Designing an antibody Fv against LptA

The target was the lipopolysaccharide transport periplasmic protein LptA from an unclassified gammaproteobacterium, possibly just one domain of it: MSTAEDQVFKYLLFGLLFPVKGSGLESDQWQPIRIQADSAEIIEERGLSIYKGDVSIVQGSLQINAETVEIKSEDRKILEVLALSNVGSKKLARFRQTLSNDGEEIFAEAKKISYMVQEGHLTLNGQAKLEQREDIFSGEMLFYDINRGSVNLESGSPKGRINMTISPKEKL

The starting binder was an antibody Fv: VH: EVQLVESGGDLVKPGGSLKLSCAASRFDFSSKRMSWVRQTPDKRLEWVATITPLGLPTYYPDSVKGRFTISRDNAKNTLYLQMSSLRSEDTAMYYCARQVEKIVAYWGQGTSVTVSS VL: DVVMTQTPLSLPVSLGDQASISCRSSQSLLNSDGINMLHWYLQKPGQSPKVLMYKVSNRASGVSDRFSGSGSGTDFTLKISRVEAEDLGVYFCSQSITNHITFGAGTKLELK

Structure prediction before any mutation:
Amino acid sequence: MSTAEDQVFKYLLFGLLFPVKGSGLESDQWQPIRIQADSAEIIEERGLSIYKGDVSIVQGSLQINAETVEIKSEDRKILEVLALSNVGSKKLARFRQTLSNDGEEIFAEAKKISYMVQEGHLTLNGQAKLEQREDIFSGEMLFYDINRGSVNLESGSPKGRINMTISPKEKL
Amino acid sequence: EVQLVESGGDLVKPGGSLKLSCAASRFDFSSKRMSWVRQTPDKRLEWVATITPLGLPTYYPDSVKGRFTISRDNAKNTLYLQMSSLRSEDTAMYYCARQVEKIVAYWGQGTSVTVSS
Amino acid sequence: DVVMTQTPLSLPVSLGDQASISCRSSQSLLNSDGINMLHWYLQKPGQSPKVLMYKVSNRASGVSDRFSGSGSGTDFTLKISRVEAEDLGVYFCSQSITNHITFGAGTKLELK
């Protein structure tokens, strides 16, 4: 199974492609980013911000919730959002975003969620679950490519087993 | 085949609260989007809430947002609607429903809620 | 929210008649996959609504081929080729182009 990054490189190298539907609402990236937390620590020399306490991040339809969120930035551009649950807590980190004007959404939860903003990549680690449409994926580690709307299970890292619930198309 | 049985409808005063339940059976409840739809006395249908399989996200029309909360217990195959700050216009028959591809495909028999002084 | 307008609101018929019900939406129901998210429900007296047609022209299981649906974008029609007693009740159109579902006011199909 190839990685999502390999497939993304192949598409991008061929130039003109139709716009990819399902890569998040086109307008999300232009919306203001709103952050709520109990506390924040800004470490400007490392481009790092650390938010703690029932953190909520919203940008348009994109929402991230966690006990701790670390944001890495460079030149006022967010590079990575790392959402973390507390050790031993049953409260998982959560990510959701509307993928298209049809209102299709993804929802993800895990002990740790890494969102690579420029690449549109999610990495879910620890009690990971991802729901897309009516399909549910779970395991120790999952990779999701927002731009392709696809789950990728082989990124060259973790050794967990995965579970998939694929809902058959139902005729009414 | 799909079975949805609502309960908890009652007469309540304006400003009151009420929690509706829906027992689901004969399908894999935990993997399905579920909704509440109400029918007012003038027979109009209004969708009031949707919940995804994992319990989030949830969706509401403006008419009930902030007052109604949909929830589910997948271990008990039960859907809930917590209603608060009830108004006379919330008087309706409340149906539990299962979606298929955002189509309200299966409906229960309904439970009646009346909000009156 | 998408407003759904049904006409007529009451449709008196004789058994064996053709019947036609119109549904119009305030915005296009065509999704990014090229599918119109317009559905029809029938509520028979004393019963809950049941899905009759979905995605314009697909009949739900057990629905007679006397029912047909057509239309696209904002303008849709349900037709019954020969009305039977079991067809009597209230017909609702509905859209689900987004997660915010809305319904038409209903059309009561009743005997003259």

The site combined a strand surface with neighboring loops. On the strands, CDR-H2 met the target's F107 and I136 among the charged R94, R96, E105, K129 and E131. CDR-L1 faced the target's D102 loop, while CDR-H3 and part of VL gathered around its terminal E170 and L172.

Binder residues are labeled VH or VL and numbered sequentially along each chain; unlabeled residues belong to the target. Each trial mutated the template, meaning the best design so far, and was compared with it. All structures and binding effects were computed and remain untested by experiment.

Trial 1 made VH V100K and VL S32R/T98Y. VH V100 had rested against E170 and L172, VL S32 had hydrogen-bonded to D102, and VL T98 had grazed N101 and D102. The model's output was greatly impaired binding, and the template stayed. The variant could not be placed reliably, so its contacts were unknown. Positive charges near acidic residues look attractive, but lysine may have been a poor substitute for valine beside the hydrophobic L172.

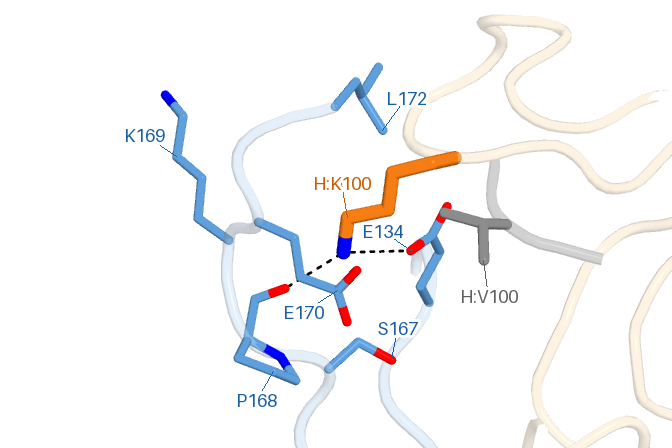
VH V100K near E170 and L172, with the old side chain gray, the new one orange and target residues blue. In every panel, a dashed line is a polar contact in that particular model; the text follows the consensus of the predictions, so the two can differ.

Trial 2 combined VH P53H with VL N31K/S32Y/Y54F. VH P53 had lain against E131 and I136, VL N31 and VL S32 had engaged D102, and VL Y54 had touched L172. These mutations were predicted to hurt binding and were dropped. No dependable pose emerged, though the larger CDR-L1 side chains may have crowded the D102 loop.

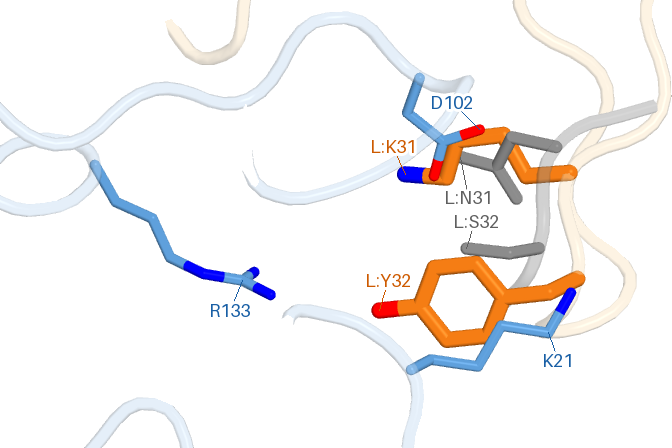
VL N31K/S32Y near D102 and R133, overlaid on the template's pose.

Trial 3 made VH L54G/Y59R/R98G and VL Y54R. VH L54 had contacted F107 and K129, VH Y59 had hydrogen-bonded to E105, VH R98 had formed a salt bridge with E170, and VL Y54 had met L172. Taken together, they appeared to strongly disfavor modeled binding, and the template was kept. The pose was uncertain, but glycine has no side chain with which to replace either the packing or the salt bridge.

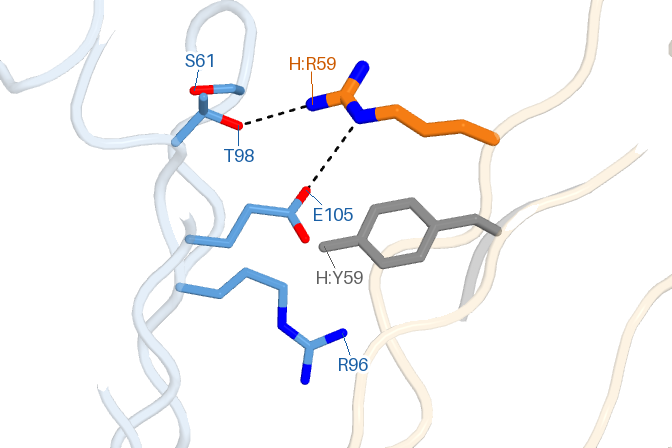
VH Y59R with target residues R96, T98 and E105.

Trial 4 made VH P53E/L54I/L56M and VL Y54P. The VH residues had covered E131 and I136, F107 and K129, and R94 and F107, respectively, while VL Y54 had bordered L172. The model indicated impaired binding, so nothing was retained. Without a trustworthy pose, the causes were speculative: glutamate might have been repelled by E131, or proline might have distorted the VL framework.

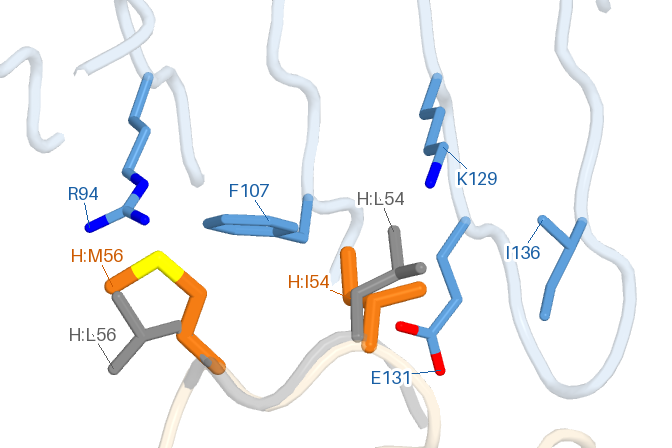
VH L54I/L56M near R94, F107 and K129, overlaid on the template's pose.

Trial 5 made VH V100L/I103T and VL Y54W. All three original side chains had touched L172, and VH V100 had also reached E170. The combination was expected to hurt binding and was discarded. Its placement was unresolved. Enlarging two side chains and making another smaller and more polar plausibly spoiled the fit around L172.

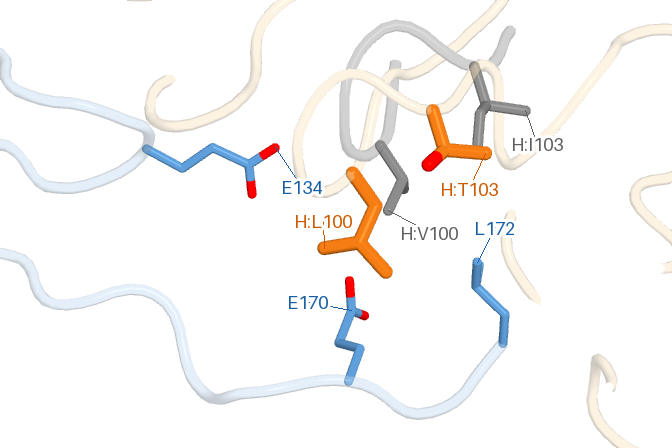
VH V100L/I103T beside E170 and L172.

Trial 6 made VH L56I/A105D and VL Y54S. VH L56 had leaned on R94 and F107, and the other two residues on L172. As a set, these appeared highly unfavorable to predicted binding, leaving the template unchanged. No credible pose was found. Aspartate and serine would probably have given L172 a much poorer nonpolar surface to sit against.

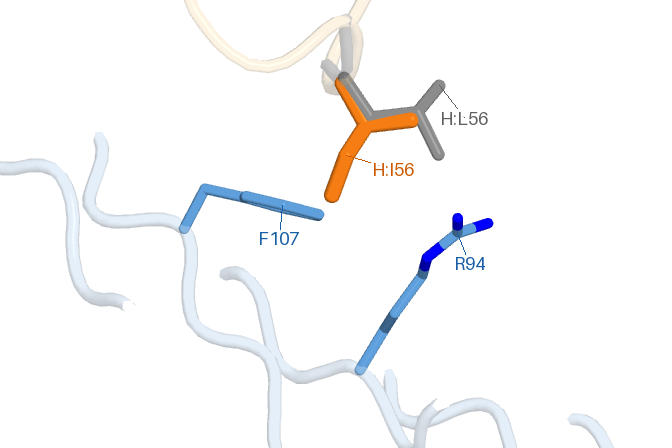
VH L56I near R94 and F107, overlaid on the template's pose.

Trial 7 made VH T52D/L56I/A105V and VL N99H. VH T52 had brushed E131, VH L56 had contacted R94 and F107, VH A105 had touched L172, and VL N99 had hydrogen-bonded to the G103 backbone. The computed result was impaired binding, and the set was rejected. The pose was again too uncertain to interpret, although aspartate beside E131 could have introduced repulsion.

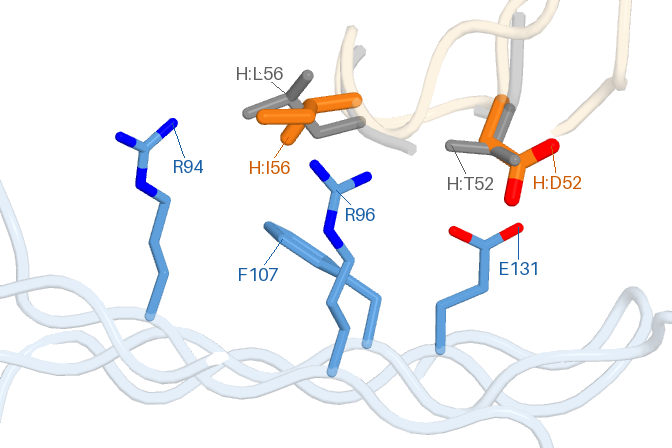
VH T52D/L56I with R94, R96, F107 and E131.

Trial 8 made only VH L56W, replacing the leucine that lay against R94 and F107. It was predicted to help binding, and the variant became the template. Tryptophan kept both contacts, reached R96 and hydrogen-bonded to E109. Its broad ring probably suited the flat arginine and phenylalanine groups, while its ring NH offered a donor that leucine lacked.

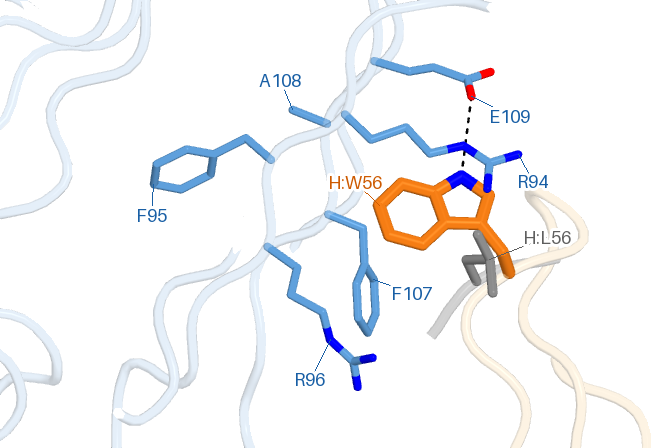
VH L56W among R94, R96, F107 and E109.

Trial 9 made VH L54Y/W56L/P57E. In the new template, VH L54 had touched K129, VH W56 had engaged R94, R96, F107 and E109, and VH P57 had rested on R96 and F107. Taken together, these appeared to strongly favor modeled binding, and all were carried forward.

VH Y54 spread across K129, E131, I136 and F137, hydrogen-bonding to S138 and, through its backbone, to E131. VH E57 formed salt bridges with R94 and R96 while still touching F107. The restored VH L56 now lay against F107, A108, E109 and E131, with a backbone hydrogen bond to R94. Nearby, VH T52 gained a hydrogen bond to E131, though VH P53 lost contact with it. Wider aromatic coverage and complementary charge probably reseated the loop, but their contributions could not be separated.

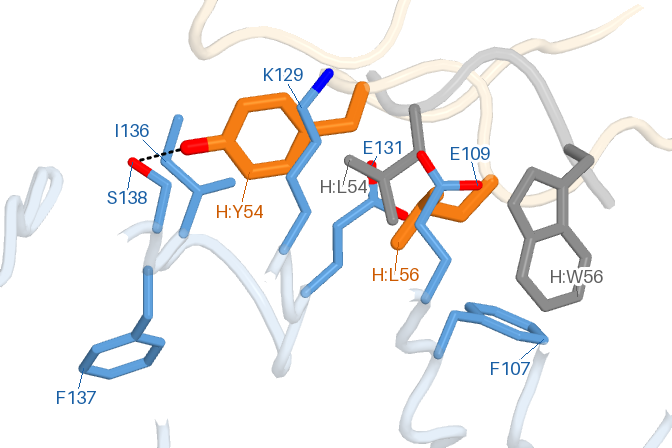
VH L54Y/W56L with F107, K129, E131, I136 and S138.

Trial 10 made VH Y54F and VL S32I/M37R/V56G. VH Y54 had covered the patch around I136 and hydrogen-bonded to S138, and VL S32 had hydrogen-bonded to D102. VL M37 and VL V56 had made no lasting target contact. The model's output was improved binding, and this variant became the template.

VH F54 kept the ring contacts and backbone bond and now packed against S138, suggesting that the hydroxyl was dispensable. VL I32 settled against N101 and D102, VL R37 only skimmed D102 and E104, and VL G56 made no steady contact. Elsewhere, VH S31 and VH P53 gained contacts with I136 and E131, respectively, VH K32 hydrogen-bonded to S167, and VL D33 lost a salt bridge to R133. Closer packing may explain the gain, but no single mutation could be credited.

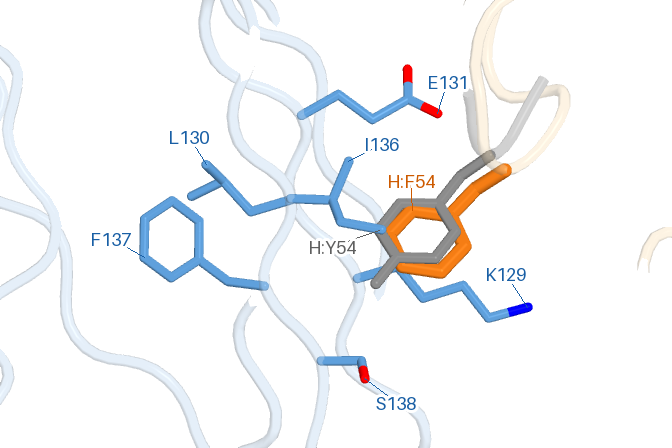
VH Y54F with K129, E131, I136, F137 and S138.

Trial 11 made VH F54I/L56D and VL D33N. VH F54 had occupied the I136 patch, VH L56 had lain between F107, E109 and E131, and VL D33 had touched D102. The set was predicted to hurt binding severely and was not kept. The model could not settle on a pose. Losing the ring and bringing a negative charge near the glutamates may have outweighed any benefit from removing one beside D102.

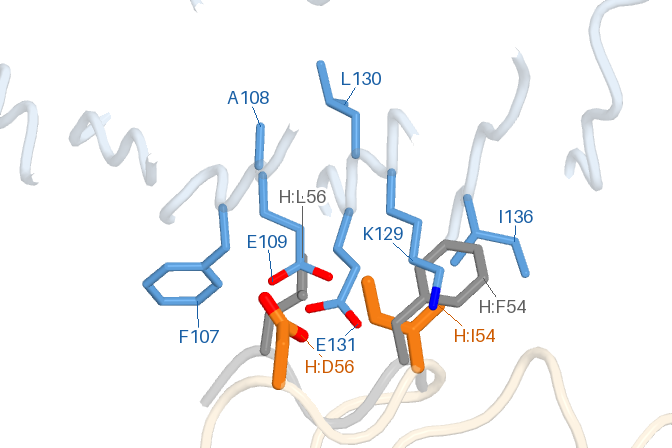
VH F54I/L56D near F107, E109, E131 and I136, overlaid on the template's pose.

Trial 12 made VH P53R/F54I and VL I32S/R37M. VH P53 had contacted E131 and I136, VH F54 had reached across to F137 and S138, VL I32 had met N101 and D102, and VL R37 had lightly touched D102 and E104. Together they appeared to strongly disfavor computed binding, and the template stood.

VH R53 gained a salt bridge with E134 and hydrogen bonds involving E131 and R133. However, VH I54 no longer reached F137 or S138, VL S32 only grazed its loop, and VL M37 had no steady contact. VH S31 also lost I136 and T165, and VH K32 lost S167. The new polar bonds apparently could not repay these losses.

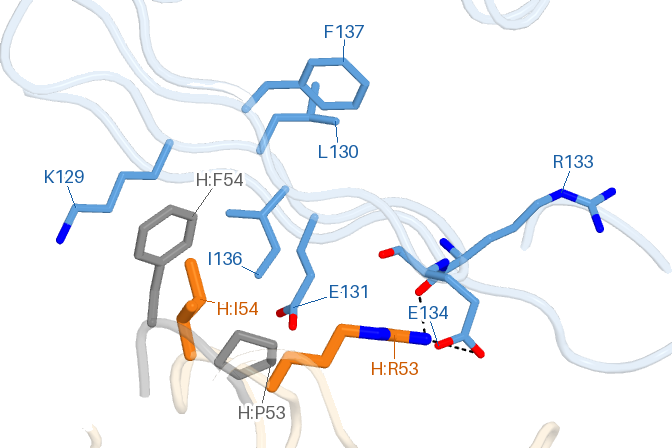
VH P53R/F54I with E131, R133, E134 and I136.

Trial 13 made only VH L56D. The leucine had nestled against F107, A108, E109 and E131, with a backbone hydrogen bond to R94. The model reported greatly impaired binding, so leucine stayed. Aspartate kept the backbone bond but lost the packing and sat close to the like charges of E109 and E131. The VH T52 bond to E131 and the VH S31 contacts also vanished. Repulsion and lost nonpolar contact were the likely causes, and this mutation could have accounted for much of trial 11.

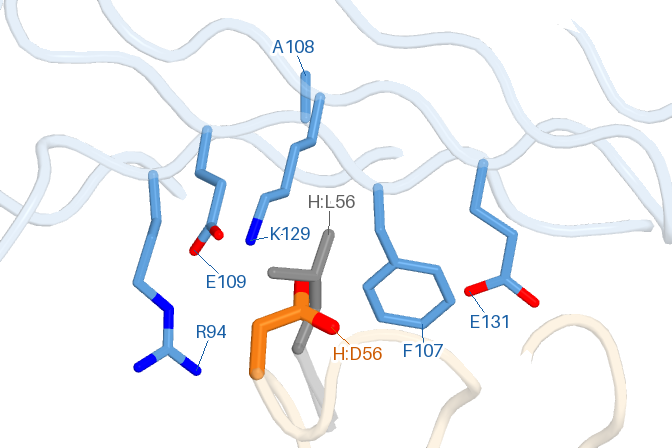
VH L56D near R94, F107, E109 and E131.

Trial 14 made VH K32Q/F54W and VL A60M/S61N. VH K32 had hydrogen-bonded to S167, VH F54 had covered the I136 patch, VL A60 had brushed L172, and VL S61 had hydrogen-bonded to the L172 backbone. The combination was expected to hurt binding greatly and was set aside.

VH Q32 lost the bond to S167, and VH W54, despite its size, missed F137 and S138. VL M60 and VL N61 both packed against L172, but VL N61 kept only the backbone-to-backbone bond, and VH A105 lost its contact there. The larger residues may have displaced useful contacts while adding their own.

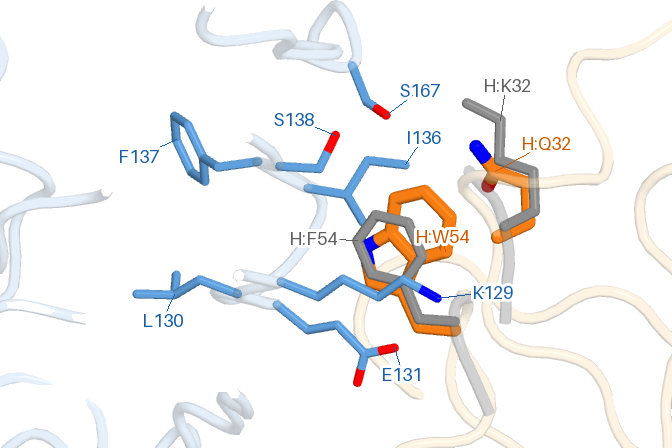
VH K32Q/F54W with E131, I136, F137, S138 and S167.

The best design overall came from trial 10. It carried VH L54F/P57E and VL S32I/M37R/V56G, had a confidently modeled interface, and was predicted to bind far better than the start: VH: EVQLVESGGDLVKPGGSLKLSCAASRFDFSSKRMSWVRQTPDKRLEWVATITPFGLETYYPDSVKGRFTISRDNAKNTLYLQMSSLRSEDTAMYYCARQVEKIVAYWGQGTSVTVSS VL: DVVMTQTPLSLPVSLGDQASISCRSSQSLLNIDGINRLHWYLQKPGQSPKVLMYKGSNRASGVSDRFSGSGSGTDFTLKISRVEAEDLGVYFCSQSITNHITFGAGTKLELK

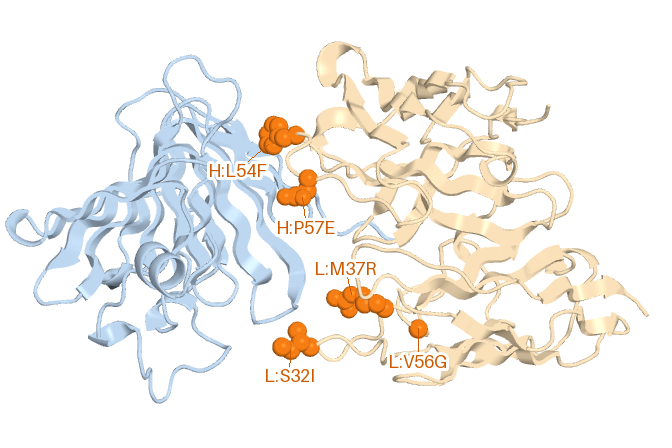
The final complex, with the target pale blue, the binder pale orange and side chains that differ from the start shown as orange spheres.

The predictions favored an interface carried by CDR-H2 on the target's strands. This meant phenylalanine or tyrosine at VH 54 to span K129 through S138, and glutamate at VH 57 to pair with R94 and R96, although neither was tested alone. VH 56 called for a bulky hydrophobic residue beside F107: tryptophan was favored in the starting loop, and leucine served in the remodeled one.

Around that core, the favored designs kept nonpolar contact with L172 through VH V100, VH I103, VH A105 and VL Y54, along with the VH R98 salt bridge to E170. The best also had isoleucine at VL 32 against the D102 loop and a VH K32 hydrogen bond to S167. The clearest thing to avoid was a negative charge at VH 56. More tentatively, the predictions argued against isoleucine or tryptophan at VH 54, and against polar or bulkier replacements around L172.